Substitutions in a minibinder against a cyanobacterial PIN domain-containing protein

The target was a PIN domain-containing protein from Cyanophyceae. Its site combined largely nonpolar helical surfaces with neighboring loops that offered backbone groups for hydrogen bonding.

Target sequence: MSKTRILFDTNVLVYAHDATSQYHADSAALLLQVFQQDIQGVLAEQNIIELYRILTNPVAMTGNALTPKQAQSLLTATYLGGNFELIYPNLSTIDRLLNLAVTRNITSAKIFDLRLAAIALESQIDYFATYNIRDFQQINHLNAIEPPTLLKLLI

Starting binder, 67 residues: GLSMDEEIELLALAIVKSFVFPGDPDADKVEKILIEKYKEKVKLDPSLTDSDVTKGIFKDLYDIKSQ

Predicted complex (target, then binder):
Amino acid sequence: MSKTRILFDTNVLVYAHDATSQYHADSAALLLQVFQQDIQGVLAEQNIIELYRILTNPVAMTGNALTPKQAQSLLTATYLGGNFELIYPNLSTIDRLLNLAVTRNITSAKIFDLRLAAIALESQIDYFATYNIRDFQQINHLNAIEPPTLLKLLI
Amino acid sequence: GLSMDEEIELLALAIVKSFVFPGDPDADKVEKILIEKYKEKVKLDPSLTDSDVTKGIFKDLYDIKSQ
């Protein structure tokens, strides 16, 4: 029986690494299930790049920003060492992305949320763990779900 | 590259810095404890990878915060 495949939005990873967040406990608990091999964690390369940007930003990290070497070590050991399946776009992903953007009137920086959604749909993930439900709730077959709700579904 | 001890120090610092909340007076103490713990673990079991160490540190920090 195959493990449930869960794509982690960047905000879930950020909260899993931020012990001061009210969202930390649920986000970290979900990440721990990947480490315990109870679920199959999935990430797009976009999520890794976004997490790097946040971890190395002093404003986002309230003065505790990582150096590039520290961020490299953390991301490599945590997310690039085989614990997570990495997913990528292809040409059909771009067609899907542009169709979604036109239909939903998405512009500017919001296109990257749709890019992630298009990649997720092409990879047929079981759940998309995110706190940004509003931006993803109307995309058919993308099972966007907040970590606390998802934890209740996972035994 | 870095030696295994240097990797453990770097991983522990990076994880504690990102995971342990700003302004916690015990952050440096926790970092040192985790470095000592994982250097000893790797000494006793050289097959442990950076991924194994990272997962262990993450779990240990999560458990500390849950108490």

Binder helix 1 initially lay along the target helix spanning Lys69 to Thr78, and its end and the following loop reached the target loops around Ala19 and Asn64. Binder helix 3 covered a hydrophobic patch formed by target Ala28, Leu31, Leu32 and Phe35. All structures and binding outcomes were computed predictions, not measurements. Each round compared a variant with the current lead, the best design up to that point.

Round 1. In the prediction, p.Lys17Phe + p.Ser18Leu probably left the binder holding the target far less tightly. Near the end of helix 1, binder Lys17 had lain against target Asn64 and Leu66 and hydrogen-bonded to Gln70 and the Ala65 backbone. Binder Ser18 had grazed several target residues, including His17, Leu66 and Leu74. The variant could not be placed reliably and was dropped. Two bulky groups may have crowded this region, but their effects could not be separated.

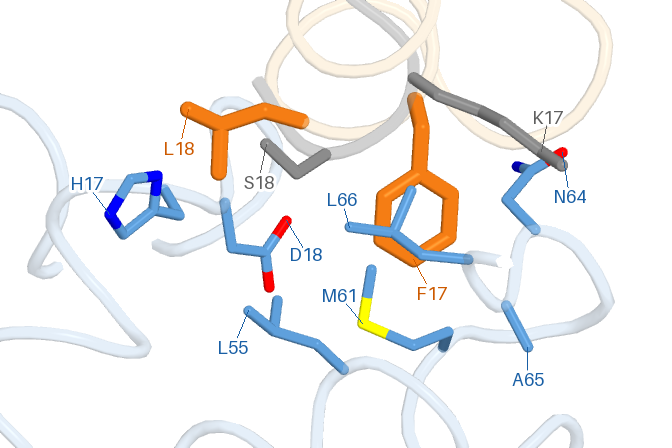
p.Lys17Phe + p.Ser18Leu laid onto the earlier pose near target His17, Asn64 and Leu66, with old side chains gray, new ones orange and target residues blue. Dashes in these pictures mark polar contacts in a single prediction; some don't hold up in repeat predictions, and the text doesn't count them.

Round 2. The substitution p.Lys59Gly was expected to weaken binding greatly. Binder Lys59, in helix 3, had made only marginal contact with target Leu32 and Gln36, too little to explain the result. Glycine's flexibility may have destabilized the helix covering the hydrophobic patch. No dependable pose emerged, and the starting design remained the current lead.

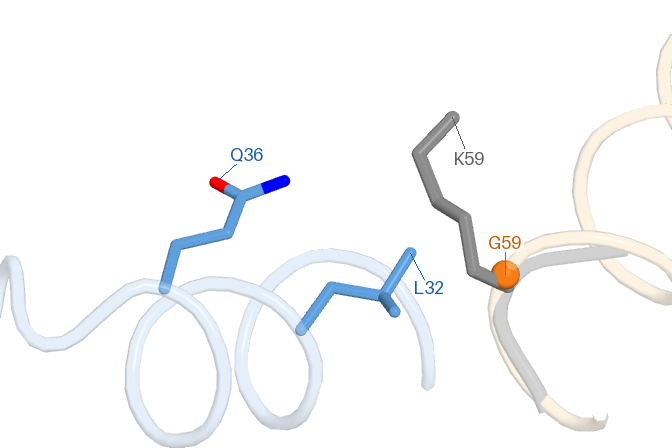
p.Lys59Gly with target Leu32 and Gln36.

Round 3. Our calculations indicated that p.Phe58Leu + p.Lys65Arg strongly disfavored complex formation. In helix 3, binder Phe58 had nestled among target Ala16, Ala28, Leu31, Leu32 and Phe35, while binder Lys65 had rested on target Ala19. The variant had no reliable placement and was set aside. Leucine may have underfilled the space occupied by the aromatic ring, although the arginine could also have contributed.

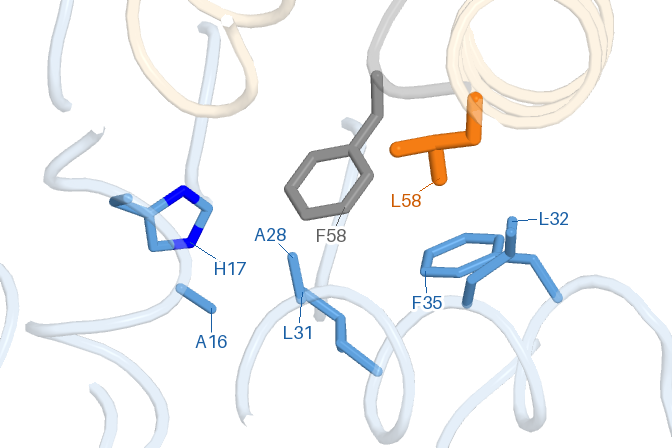
p.Phe58Leu with target Ala28, Leu31, Leu32 and Phe35.

Round 4. According to the structural model, p.Leu11His decreased binding to the target. Binder Leu11 had packed from helix 1 against target Ser73 and Ala77, whereas the variant's pose was too uncertain to assign contacts. A polar, rigid imidazole presumably suited these small residues less well than an aliphatic side chain. Leucine was retained.

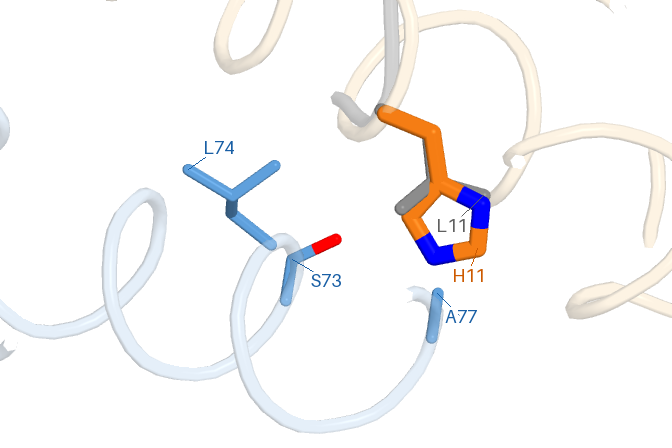
p.Leu11His with target Ser73, Leu74 and Ala77.

Round 5. The predicted effect of p.Phe21Pro + p.Pro22Lys on binding was highly favorable. In the loop after helix 1, binder Phe21 and Pro22 had contacted target Ala19 and Thr20, respectively. The new Pro21 met target Thr20 and hydrogen-bonded through its backbone to target Asn64, while Lys22 reached target Gly63. The backbones of binder Lys17 and Val20 also bonded to target Asn64, and binder Tyr62 to the target Ala25 backbone. Shifting the proline may have reshaped the loop to suit Asn64, but neither substitution was tested alone. Both were carried forward.

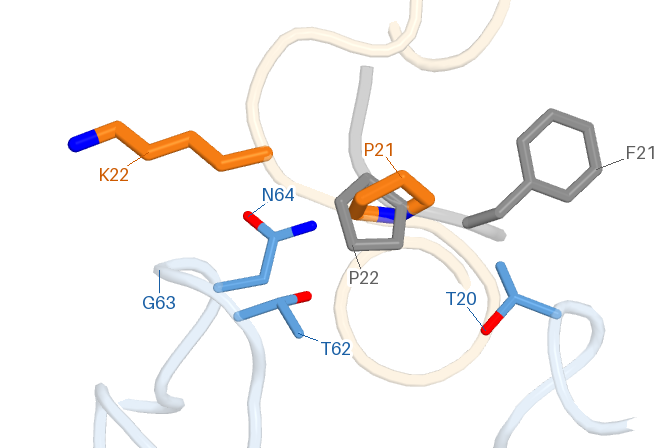
p.Phe21Pro + p.Pro22Lys, with the old binder laid onto the new pose near target Thr20, Gly63 and Asn64.

Round 6. As modelled, p.Leu13Gln probably left the binder gripping the target more tightly. Both side chains at this helix 1 position only brushed target Gln70, although binder Lys17 gained packing against target Ala65. The contacts offered little explanation, but an amide may have suited this polar edge better than leucine. The variant became the current lead.

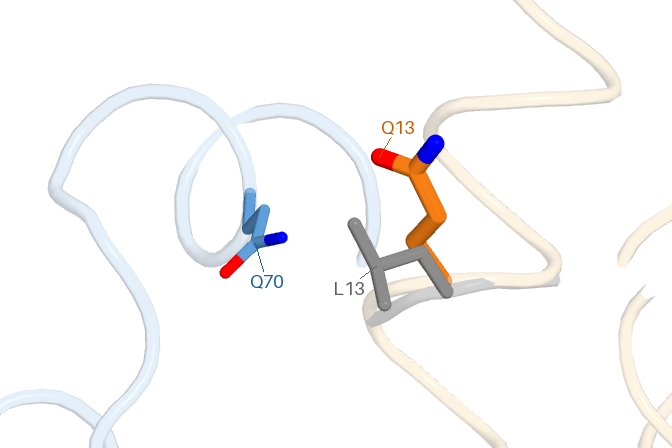
p.Leu13Gln with target Gln70.

Round 7. The substitution p.Leu10Lys was expected to weaken binding severely. Binder Leu10, in helix 1, had fitted against target Lys69, Gln70 and Ser73, whereas lysine kept no consistent contact. Packing was also lost between binder Lys17 and target Ala65, and between binder Asp50 and target Ala77. Losing a compact nonpolar group, perhaps compounded by repulsion from target Lys69, was a plausible cause. Leucine stayed.

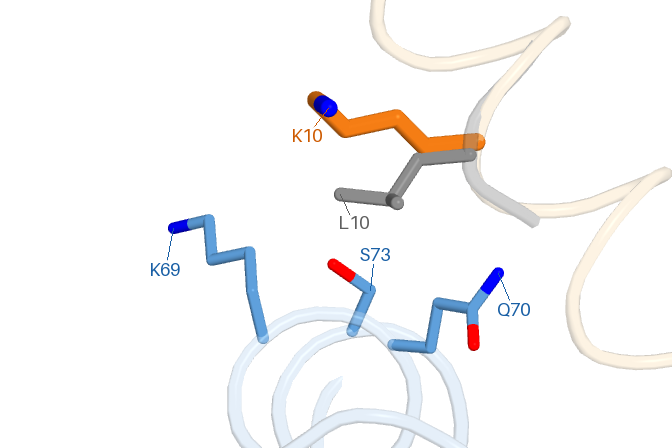
p.Leu10Lys with target Lys69, Gln70 and Ser73.

Round 8. Our calculations indicated that p.Val20Tyr favored complex formation. This binder loop residue kept its backbone hydrogen bond to target Asn64, and binder Ser18 gained packing against target His17. The tyrosine ring found no target partner, so its benefit may have been indirect, through the shape of the loop. It was incorporated into the current lead.

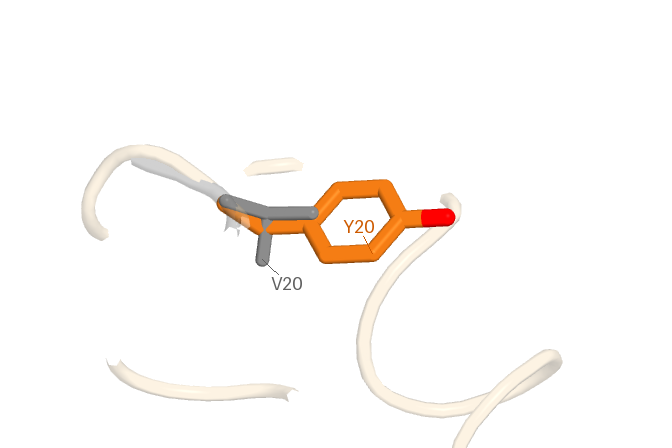
p.Val20Tyr, with no target residue near enough to be drawn.

Round 9. According to the structural model, p.Leu2Gln + p.Phe58Met decreased binding. Near the binder's N terminus, Gln2 lost the contact Leu2 had made with target Lys69. Binder Met58 still reached target His17 and Phe35 but gave up Ala16, Ala28, Leu31 and Leu32. Binder Ser18 and Phe19 also stopped packing against target His17, although binder Ser51 gained a hydrogen bond to the target Ala77 backbone. As in round 3, the patch appeared to prefer a broad ring, but the second substitution prevented firm attribution. Neither was kept.

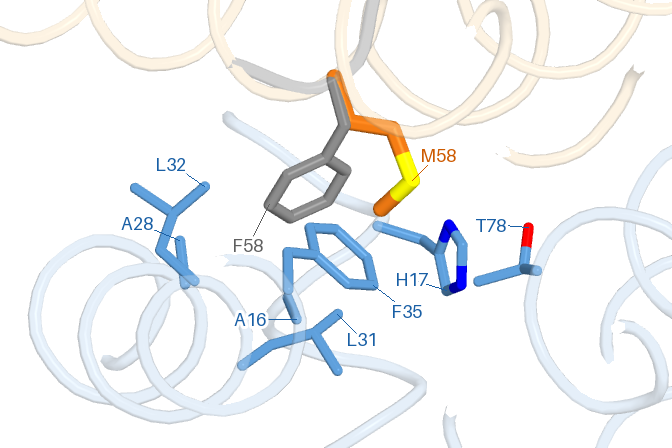
p.Phe58Met with target His17, Ala28, Leu31, Leu32 and Phe35.

Round 10. In the prediction, p.Leu10Phe probably left the binder attached far less tightly. No credible pose was found once binder Leu10, seated against target Lys69, Gln70 and Ser73, became aromatic. Together with round 7, this suggested that the position depended on leucine's size and shape as well as its nonpolar character. The current lead was unchanged.

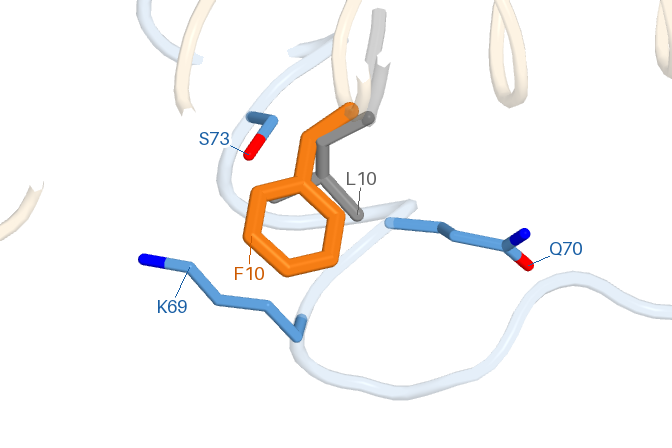
p.Leu10Phe with target Lys69, Gln70 and Ser73.

Round 11. The substitution p.Lys17Ile was expected to leave binding about as it was. Binder Ile17 preserved packing against target Asn64 and Leu66 but lacked lysine's hydrogen bonds to target Asn64, Ala65 and Gln70. Binder Ser18 rearranged its hydrogen bonding, adding target Ala19 and His24 as partners, while binder Phe19 lost contact with target His17. The lysine's polar contacts thus seemed dispensable or compensated. The current lead kept Lys17.

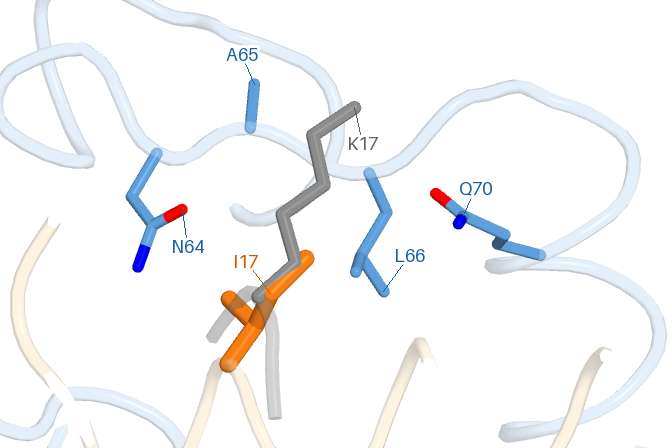
p.Lys17Ile with target Asn64, Ala65, Leu66 and Gln70.

Round 12. Our calculations indicated that p.Asp50Pro favored complex formation. Binder Asp50 had leaned on target Ala77, which the proline only skimmed, so added contact did not explain the gain. Proline may have stiffened the early part of helix 3, or helped by removing a charge beside a nonpolar target residue. It was carried forward.

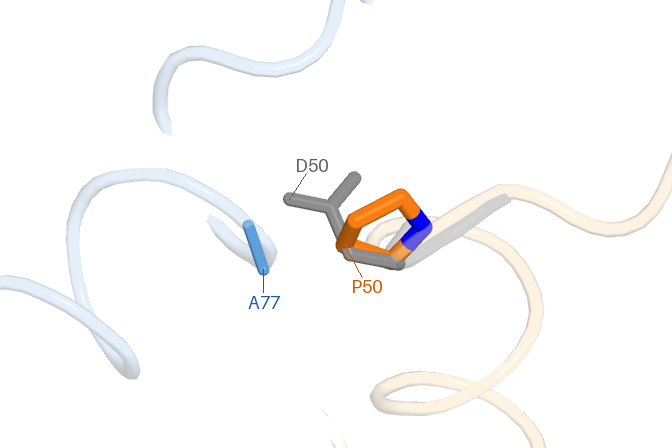
p.Asp50Pro with target Ala77.

Round 13. According to the structural model, p.Ile15Asn increased binding. In helix 1, binder Ile15 had pressed against target Leu74, which asparagine scarcely reached. Backbone hydrogen bonds from target His17 to binder Ser18 and Phe19 gave way to bonds linking Ser18 to the target His17 side chain and Ala19 backbone. Binder Pro21 gained packing against target Ala19, while binder Lys17 lost it with target Ala65. Removing the branched side chain may have let the helix end settle differently. This variant became the current lead.

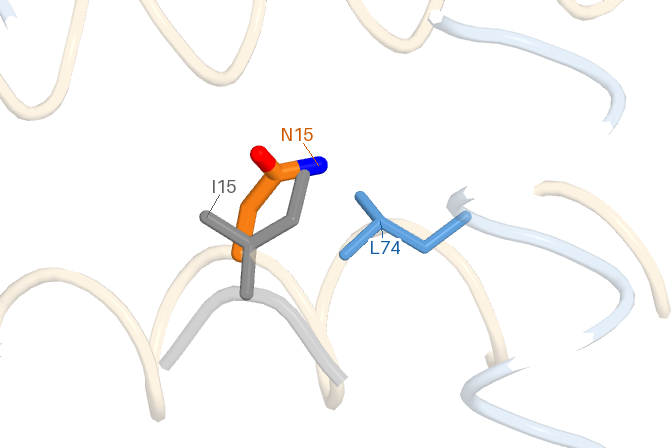
p.Ile15Asn with target Leu74.

Round 14. The computed effect of p.Lys55Phe on binding was unfavorable. Binder Lys55, in helix 3, had lain along target Phe35 and Asn83 and hydrogen-bonded to the latter. Phenylalanine retained only the Phe35 contact, and binder Ser18, Phe19 and Pro21 reverted toward their contacts before round 13. Lysine, with a nonpolar stem and a polar tip, apparently matched this mixed surface better and was retained.

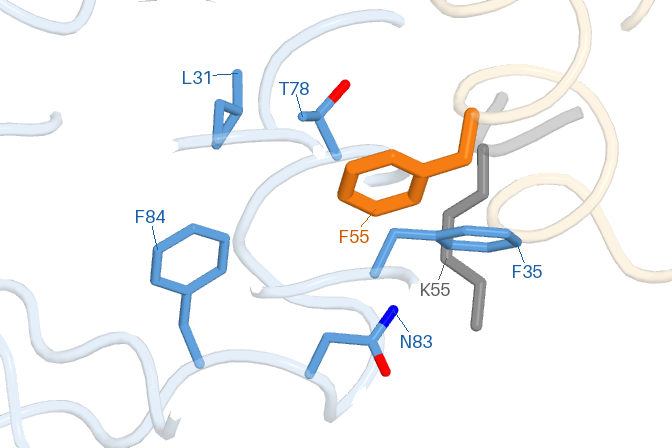
p.Lys55Phe with target Phe35, Asn83 and Phe84.

Round 15. As modelled, p.Ser18Asn probably left the binder holding the target less tightly. Binder Asn18 packed against target His17 and Leu66 but lost serine's hydrogen bonds to target His17 and Ala19. New packing elsewhere, including binder Phe58 against target Ala16, did not compensate. A small hydroxyl side chain seemed to fit this enclosed position better, consistent with round 1, and serine stayed.

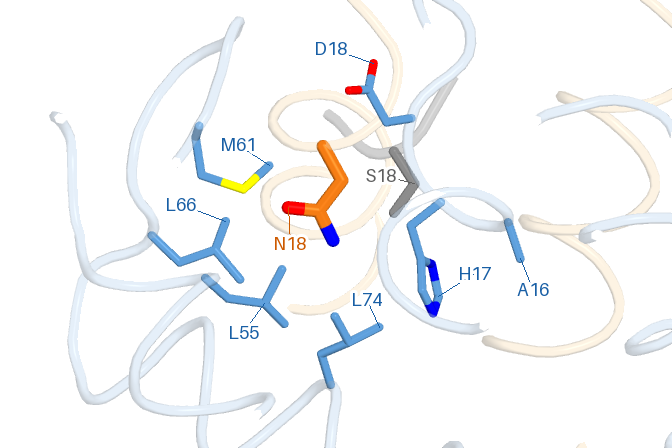
p.Ser18Asn with target His17, Met61, Leu66 and Leu74.

Round 16. The substitution p.Leu11Val was expected to weaken binding. Binder Val11 still touched target Ser73 but no longer reached Ala77. Binder Ala14 lost target Leu66, and hydrogen bonding to target His17 and Ala19 passed from binder Ser18 to Phe19. With round 4, this suggested a need for both the reach and the aliphatic character of leucine, which was kept.

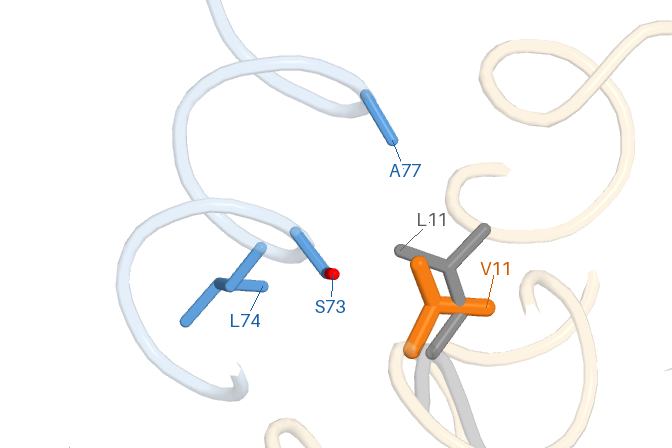
p.Leu11Val with target Ser73, Leu74 and Ala77.

Round 17. Our calculations indicated that p.Asn15Gly was roughly neutral toward complex formation. Binder Asn15 had only grazed target Leu74, and glycine made no persistent contact. The gain in round 13 therefore seemed to come from removing isoleucine rather than adding an amide. The current lead kept Asn15.

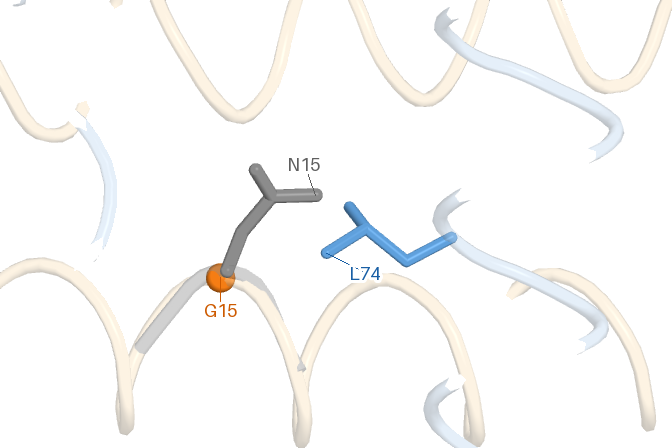
p.Asn15Gly with target Leu74.

The best design overall was that of round 13, carrying p.Leu13Gln + p.Ile15Asn + p.Val20Tyr + p.Phe21Pro + p.Pro22Lys + p.Asp50Pro. It was predicted to bind far better than the starting design, with a confidently modelled interface.

Final binder sequence: GLSMDEEIELLAQANVKSFYPKGDPDADKVEKILIEKYKEKVKLDPSLTPSDVTKGIFKDLYDIKSQ

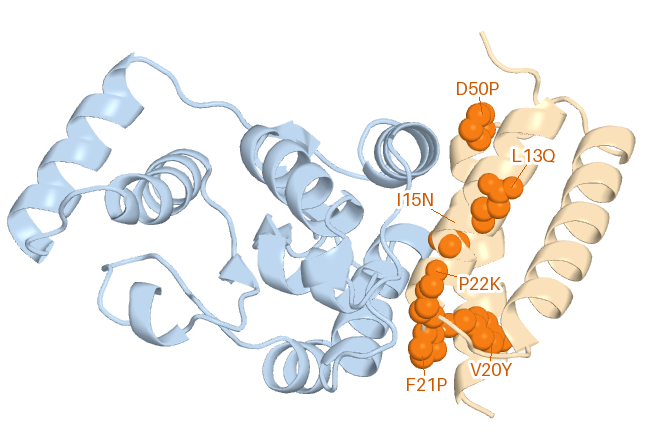
The final complex, with the target pale blue, the binder pale orange and side chains that differ from the start shown as orange spheres.

On binder helix 1, the predictions favored leucine at positions 10 and 11, facing target Lys69, Gln70, Ser73 and Ala77. Lysine or phenylalanine at 10 and histidine or valine at 11 were disfavored. Binder position 13 did better with glutamine, which hydrogen-bonded to target Gln70 in the final model, and position 15 did better without isoleucine. Against the target loops, the favored binder had a small, hydrogen-bonding Ser18, either lysine or isoleucine at 17, and a Tyr20, Pro21, Lys22 loop meeting target Ala19, Thr20, Gly63 and Asn64.

On binder helix 3, the predictions favored Pro50, Lys55 beside target Phe35 and Asn83, and avoiding glycine at 59. Binder Phe58 and Tyr62 covered the hydrophobic patch, although Phe58 was replaced only alongside other substitutions and Tyr62 was never varied. Overall, the predictions favored closely fitted nonpolar side chains against the target helices and hydrogen bonding along its loops, while added bulk at binder positions 10, 18 and 55 was unfavorable.